# Minibinder against a family 13 carbohydrate-binding module from *Sphaerobolus stellatus*

Target, a carbohydrate-binding module family 13 protein (possibly one domain of a longer one): MSLQPGTYNIINAKSGTALDLNDSEIDPIAGHPSHGGESQKWCLEQIFASQWTIRNVQSGGYLHVEGNEDGTSVTLSDVPFGWDIKPEQADPNEVRIYIPDTSTPINVDLADFGSTTSGTPVVIFKKWDGKNQIWRLQQVEI

Starting minibinder, 63 residues: MTKKEKLKKFVLKYSPNLTEEEFEDFYNMLSKDIPLEYMFDEFKKPKGGKGIEFDEEDEELLK

In silico complex, binder last:
């Protein structure tokens, strides 16, 4: 079964916290306790094959990143970014979210080894076996 | 204790969210290119977050 376009909560497999807007210019995307609000709702739209845009329902901004260095903060932008979303195993809704076309795999990472602390930054980091780099996509209706 | 065992004990003490298995996996990933003597600095560096916040007295235990 393949990943479907739609609106999702995006839950970190390690922490159980949700991908969310953050009240910080330095780290504008962070993990926060799940609450079902619009800041934690993300619209996934397929561009091509495994590449998708990820747009926040509350802000209308696209999940984006500038550069590929470990620890670089994931941000919001009016400019769409194509993320390479691939299943970690058989379940298409348990995924890693990669920067496409890098020489070594680089993916979305909940910082501090997947801390449950509200406001933990969401960054990019080289792929390793940490569950803090695995995200569960839970489709929502509104 | 070996230098690695000292490092592991230190890192797990100051990163309570990090499991022993995760330490080993992360260590093994880093060890491909980073010698043991620099490994503490790599664990200490912020990785988007605050990094490991620790007591300087405990840093002496890694020597």
């Amino acid at each position: 079964m393949s990943l479907q376009p739609g609106t999702y909560n995006i839950i970190n497999a390690k922490s159980g916290t949700a991908l969310d807007l953050n009240d910080s210019e330095i780290d504008p995307i962070a993990g926060h306790p799940s609450h079902g609000g619009e800041s934690q709702k993300w619209c996934l739209e397929q561009i091509f094959a495994s590449q998708w845009t990820i747009r926040n329902v509350q802000s209308g901004g696209y999940l984006h990143v500038e550069g590929n260095e470990d620890g670089t903060s994931v941000t919001l932008s009016d400019v769409p970014f194509g993320w390479d979303i691939k299943p970690e195993q058989a379940d298409p809704n348990e995924v890693r979210i990669y920067i496409p076309d890098t020489s070594t795999p680089i993916n979305v990472d909940l910082a501090d080894f997947g801390s449950t602390t509200s406001g933990t930054p969401v960054v990019i980091f080289k792929k390793w076996d940490g569950k803090n780099q695995i995200w569960r996509l839970q489709q929502v209706e509104i | 204790m070996t230098k690695k065992e000292k490092l592991k004990k230190f890192v797990l003490k100051y990163s309570p969210n990090l499991t022993e298995e995760e330490f080993e996996d992360f260590y093994n990933m880093l060890s491909k290119d980073i010698p043991l003597e620099y490994m503490f600095d790599e664990f200490k560096k912020p990785k988007g977050g605050k990094g490991i916040e620790f007591d300087e007295e405990d840093e002496e235990l890694l020597k």

## The site

Nothing on this page was measured: the structures and the verdicts on binding alike came from calculation.

The starting binder sat against an aromatic patch on the target formed by F113, F125 and W128, with charged residues around it. The binder's F26, on its second helix, lay across all three aromatics. Nearby, binder M29 packed on target K126 and W128, and binder L18 covered F113 from a loop. Binder E22 formed a salt bridge with target K14 and also packed on W128. Binder D25 rested on W128 too, but its negative charge was close to that of target D129. From the third helix, binder K47 packed on F125. Binder N17 packed on target S115 and made a hydrogen bond to K14 through its own backbone.

Each candidate below was built on the template, meaning the best design up to that point, and was compared with it.

## P46→A

This candidate replaced a proline on the binder's third helix that had no steady contact with the target. Predicted binding was far stronger, and P46→A became the new template. The binder shifted in its modelled pose. A46 now shared a backbone-to-backbone hydrogen bond with target D112 and packed on F113 and F125. Proline is rigid and has no backbone N–H, so the substitution may have let this stretch sit closer to the target. The shift also cost some contacts, including N17's hydrogen bond to K14.

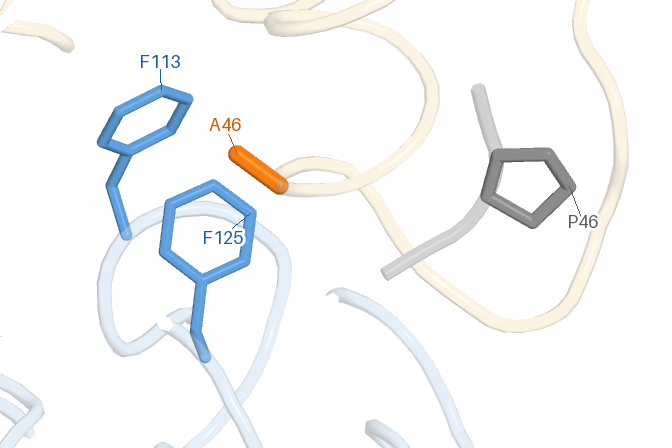
P46→A, with the old binder laid onto the new pose: the old side chain is gray, the new one orange, and target residues F113 and F125 are blue. Throughout, dashed lines are the polar contacts of just the one model drawn; the text follows the consensus of the predictions, so the two can differ.

## Y14→H / I34→A

Y14 is on the binder's first helix and I34 in a loop, and neither had a steady contact with the target. With both substituted, predicted binding was weaker, and the template stayed as it was. The new H14 and A34 did not reach the target either. The one recorded change was elsewhere, where binder K45 stopped packing on target D70. The contacts do not show why that happened, or which substitution mattered.

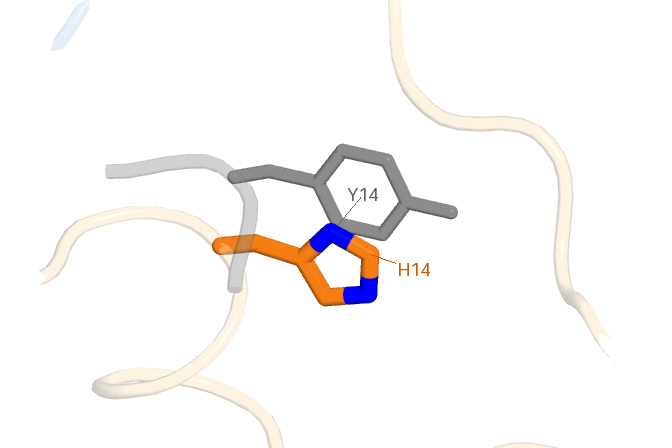
Y14→H, with no target residue close enough to be drawn.

## P35→S

P35, in the loop before the third helix, also had no steady contact with the target. Swapping it for serine left predicted binding about the same, and the template was kept. S35 touched nothing on the target. K45 again lost its packing on D70, so that loss alone need not be costly.

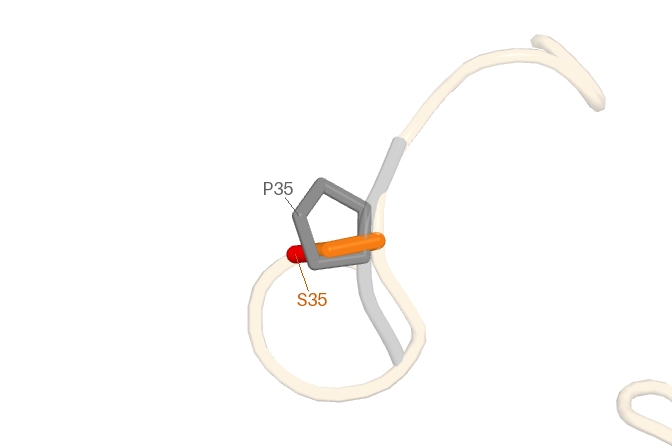
P35→S, with no target residue close enough to be drawn.

## D25→Q / F26→Y / F43→I

All three of these binder residues faced the target. D25 packed on W128 and D129 with its charge close to D129, F26 packed on F113 and W128, and F43 packed on F113. The triple substitution was predicted to bind more weakly, and it was not carried forward. Q25 kept W128 but not D129, and Y26 held both of its aromatic partners, while I43 only grazed F113. The loss of an aromatic ring at position 43 is a plausible cause, though three simultaneous changes cannot be separated here.

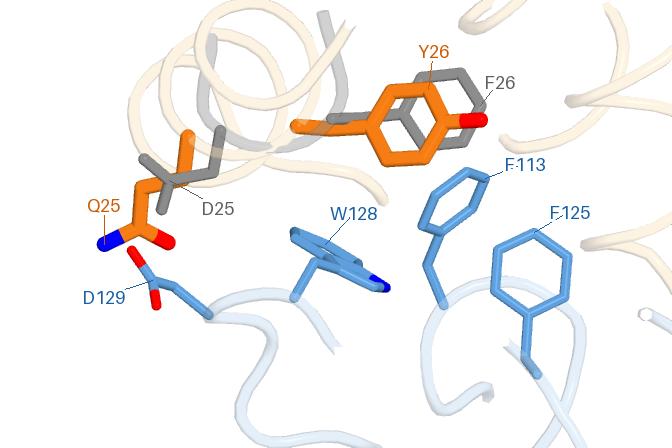
F26→Y and D25→Q beside target residues F113, F125, W128 and D129.

## F26→M

Here the central phenylalanine, packed on target F113 and W128, was exchanged for a flexible, nonaromatic side chain. Predicted binding became far weaker, so the template kept F26. M26 still packed on the same two residues, which means the list of contacts does not account for the drop. The likely reason is that methionine, though greasy, cannot offer an aromatic ring to an aromatic patch.

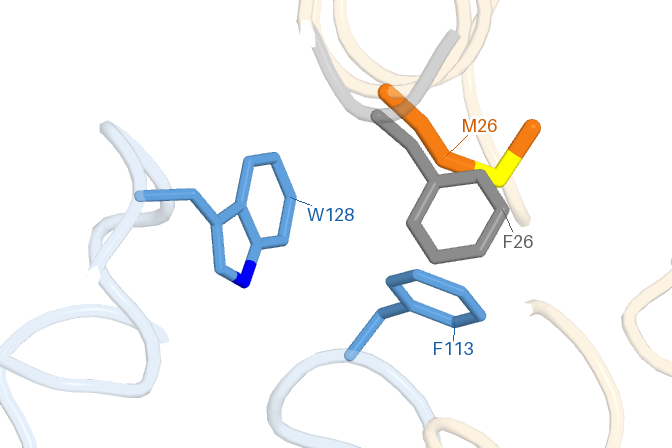
F26→M beside target residues F113 and W128.

## F26→I / E42→Q / K45→R

F26 was substituted again, this time together with two residues of the third helix. Binder E42 had a salt bridge with target K126 while lying close to the like charge of D70, and K45 packed on D70. The result was far weaker predicted binding, and the template did not change. I26 still packed on F113 and W128, but the uncharged Q42 made only slight contact with its neighbors. R45 gained a salt bridge with target E69 and a hydrogen bond to the backbone of D70. Losing the ring at position 26 may again have contributed, but this candidate does not isolate it.

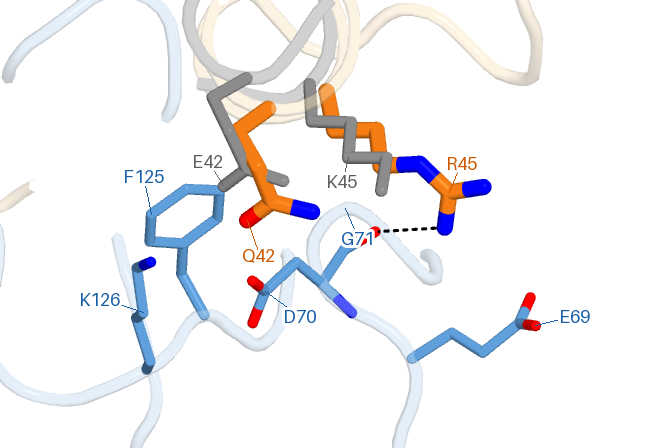
K45→R and E42→Q beside target residues E69, D70, G71, F125 and K126.

## D25→E / A46→Y / G49→S

D25 packed on W128 and D129, A46 packed on F113 and F125 beside its backbone hydrogen bond to D112, and G49 made only light contact with target D27 and P121. Predicted binding was far weaker with all three changed, and the template was retained. On paper the contacts looked richer: Y46 added packing and a hydrogen bond to W128, and S49 made a hydrogen bond to D27. E25 kept W128 but lost its packing on D129. These contacts do not explain the result.

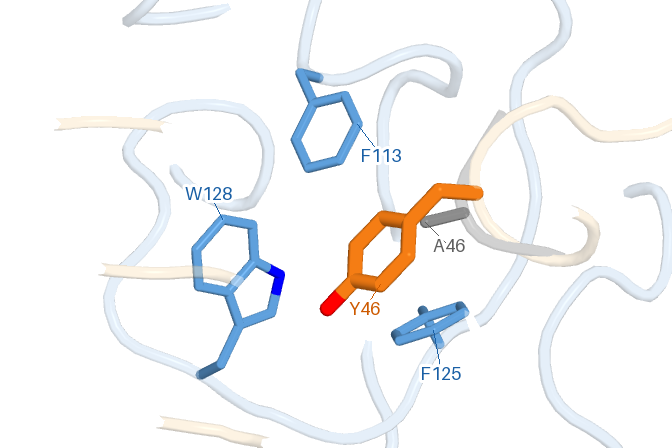
A46→Y beside target residues F113, F125 and W128.

## A46→Y

This candidate made the tyrosine substitution alone, at the small residue that packed on F113 and F125 and was hydrogen-bonded through its backbone to D112. Predicted binding was far weaker, and A46 stayed in the template. The model could not place the binder with confidence, so no contacts can be read for Y46. Tyrosine's bulk is the likely problem, and this substitution was enough by itself to cause a large predicted loss.

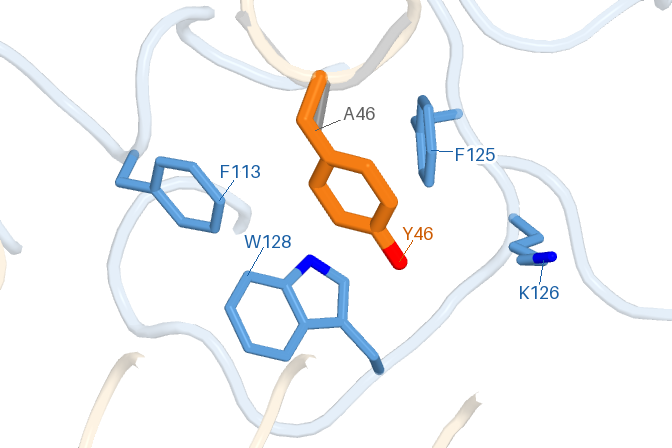
A46→Y beside target residues F113, F125, K126 and W128.

## A46→N / G49→H

A46 was substituted once more, now alongside G49, which had only brushed target D27 and P121. The pair was predicted to bind far more weakly, leaving the template in place. N46 kept the earlier contacts of A46 and added a hydrogen bond to the backbone of F113, while H49 packed on target I26 and D27. The added contacts evidently did not compensate. A polar side chain against F113 and F125 may suit the site poorly, although H49 could share the blame.

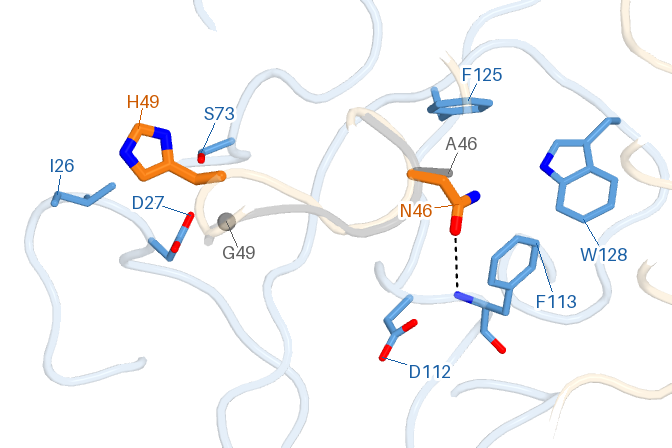
A46→N and G49→H beside target residues I26, D27, S73, D112, F113, F125 and W128.

## F26→Y

F26 packed on target F113 and W128, and this candidate added only a hydroxyl to its ring. Predicted binding was essentially unchanged, and the template kept phenylalanine. Y26 packed on the same two aromatics. Keeping the ring probably explains the tolerance. It also suggests that F26→Y was not the main problem in the earlier triple substitution.

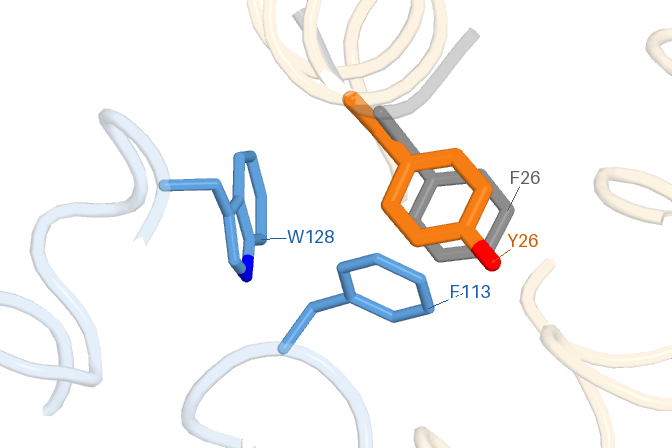
F26→Y beside target residues F113 and W128.

## E42→R

E42 paired with target K126 but sat near the negative charge of D70, and arginine reversed that arrangement. Predicted binding was weaker, and E42 was kept. R42 formed a salt bridge with D70 but now placed a positive charge close to K126, and binder M29 no longer packed on K126. Repulsion from K126 may have outweighed the new pairing.

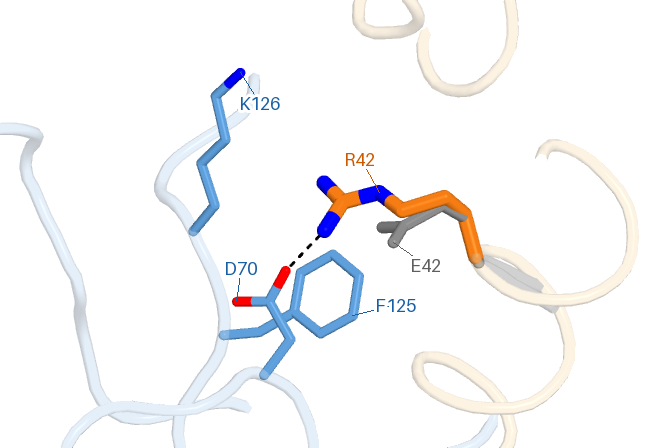
E42→R beside target residues D70, F125 and K126.

## E22→L / E42→R

The same arginine was combined with a substitution at E22, the residue joined to target K14 by a salt bridge. Predicted binding was far weaker, and the template stood. L22 gave up that salt bridge and packed on F113 and W128 instead, while R42 behaved as it had alone. Since E42→R alone had cost less, E22→L appears to have added to the loss, perhaps because leucine cannot pair with K14's charge.

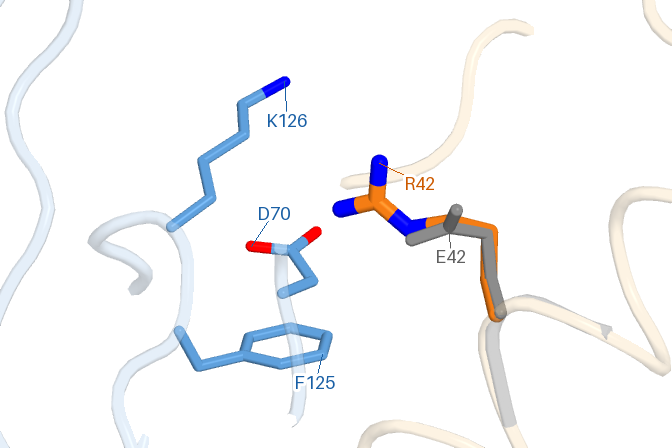
E42→R beside target residues D70, F125 and K126.

## D25→A / K47→R

D25 packed on W128 and D129 with its charge near D129's, while K47 had a salt bridge and a backbone-to-backbone hydrogen bond with D112. Predicted binding was stronger, and both substitutions entered the template. A25 still packed on W128, and R47 kept the salt bridge but not the backbone hydrogen bond. Removing the negative charge facing D129 may have helped, though the contribution of R47 cannot be separated.

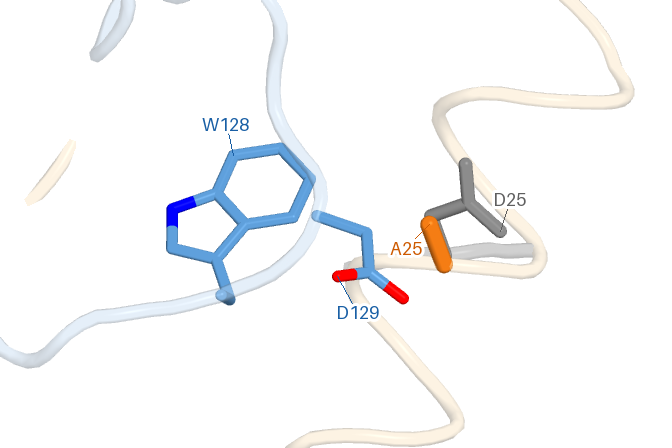
D25→A beside target residues W128 and D129.

## L18→I / K45→R / K50→M

In the template, L18 packed on F113, K45 packed on D70, and K50 packed on D112 with a salt bridge to it. Predicted binding was far stronger with all three substituted, and this candidate became the template. I18 and R45 kept the packing of their predecessors. M50 lost the salt bridge but packed on both D112 and P121, and binder F26 and E42 now packed on F125. The nonpolar contact with P121 may have contributed, but no single substitution can be credited.

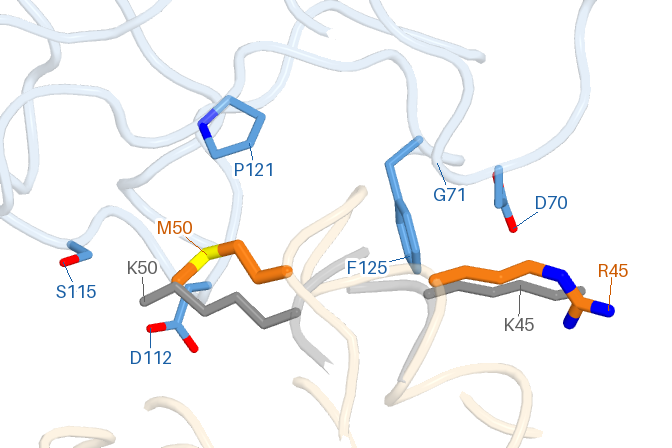
K45→R and K50→M beside target residues D70, G71, D112, S115, P121 and F125.

## R45→E / A46→L

R45 packed on target D70, and A46 packed on F125 with its backbone hydrogen bond to D112. This pair was predicted to bind far more weakly, and the template did not change. L46 touched more of the target than alanine had, reaching D112, F113, F125 and W128, yet F26 and E42 lost their packing on F125. E45 put a negative charge close to D70, a likely source of repulsion, but the larger residue at 46 may matter as much.

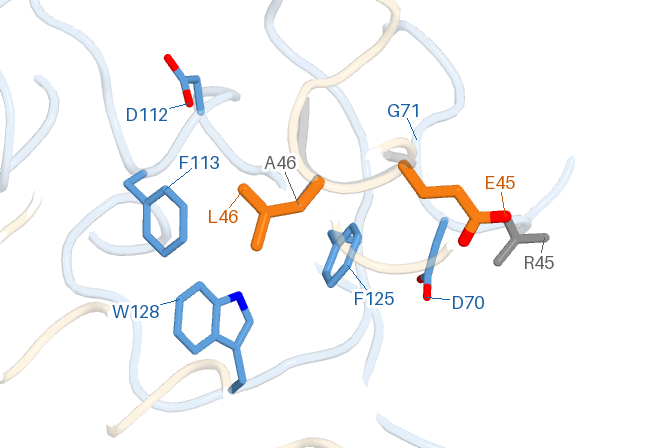
A46→L and R45→E beside target residues D70, G71, D112, F113, F125 and W128.

## Y38→E / E42→M

Y38 had no steady contact with the target. E42 packed on D70 and F125 and had its salt bridge with K126. Predicted binding was about the same after both substitutions, and the template was left alone. E38 still touched nothing, while M42 packed on F125 and K126. Methionine's nonpolar contacts may have made up for the missing salt bridge.

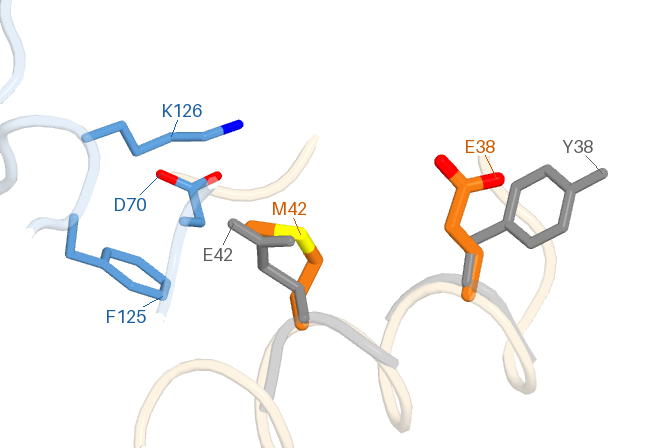
E42→M and Y38→E beside target residues D70, F125 and K126.

## E22→D

E22 packed on target K14 and formed a salt bridge with it. Shortening it to aspartate left predicted binding about the same, and the template kept glutamate. D22 preserved the salt bridge but not the packing, which suggests that the negative charge matters more here than the side chain's length.

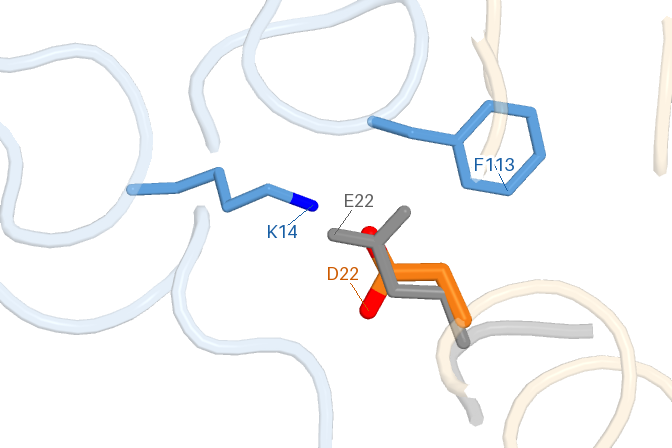
E22→D beside target residues K14 and F113.

## Final design

The best design overall was the L18→I / K45→R / K50→M candidate, which also carried P46→A, D25→A and K47→R. Its predicted binding was far stronger than the starting design's, and its interface was modelled with confidence.

Final minibinder: MTKKEKLKKFVLKYSPNITEEEFEAFYNMLSKDIPLEYMFDEFKRARGGMGIEFDEEDEELLK

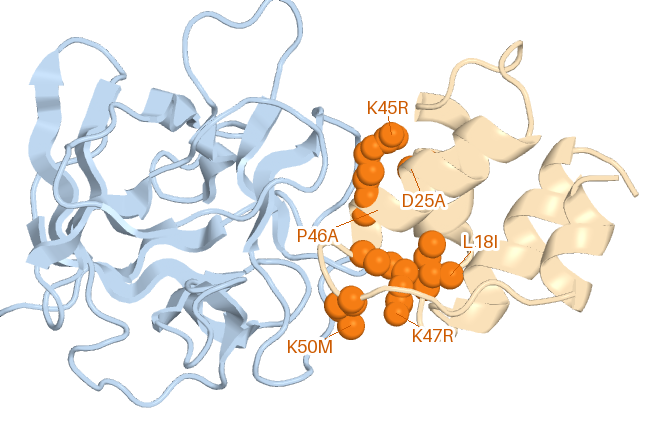
The whole final complex, with the target in pale blue, the binder in pale orange, and the side chains that differ from the start shown as orange spheres.

## What this target wants from a binder

The predictions favored an aromatic ring at binder position 26, against target F113 and W128. Tyrosine served about as well as phenylalanine, while methionine alone was costly. F43 also packed on F113, and its only substitution, to isoleucine, came in a weaker group.

Position 46 favored alanine. Proline and tyrosine were each far worse in direct comparison, and asparagine and leucine did badly in combinations. Extra contacts there were no sign of better predicted binding.

Charge mattered around the aromatic patch. Position 22 favored an acid facing target K14. Position 42 accepted glutamate, and methionine in a paired test, but arginine near K126 was unfavorable. At position 45, lysine or arginine suited D70 better than glutamate appeared to, although glutamate was tested only alongside A46→L. Arginine at 47 kept a salt bridge with D112.

Alanine at 25 and methionine at 50 belonged to improved groups, which tentatively supports avoiding negative charge near D129 and placing a nonpolar side chain by P121.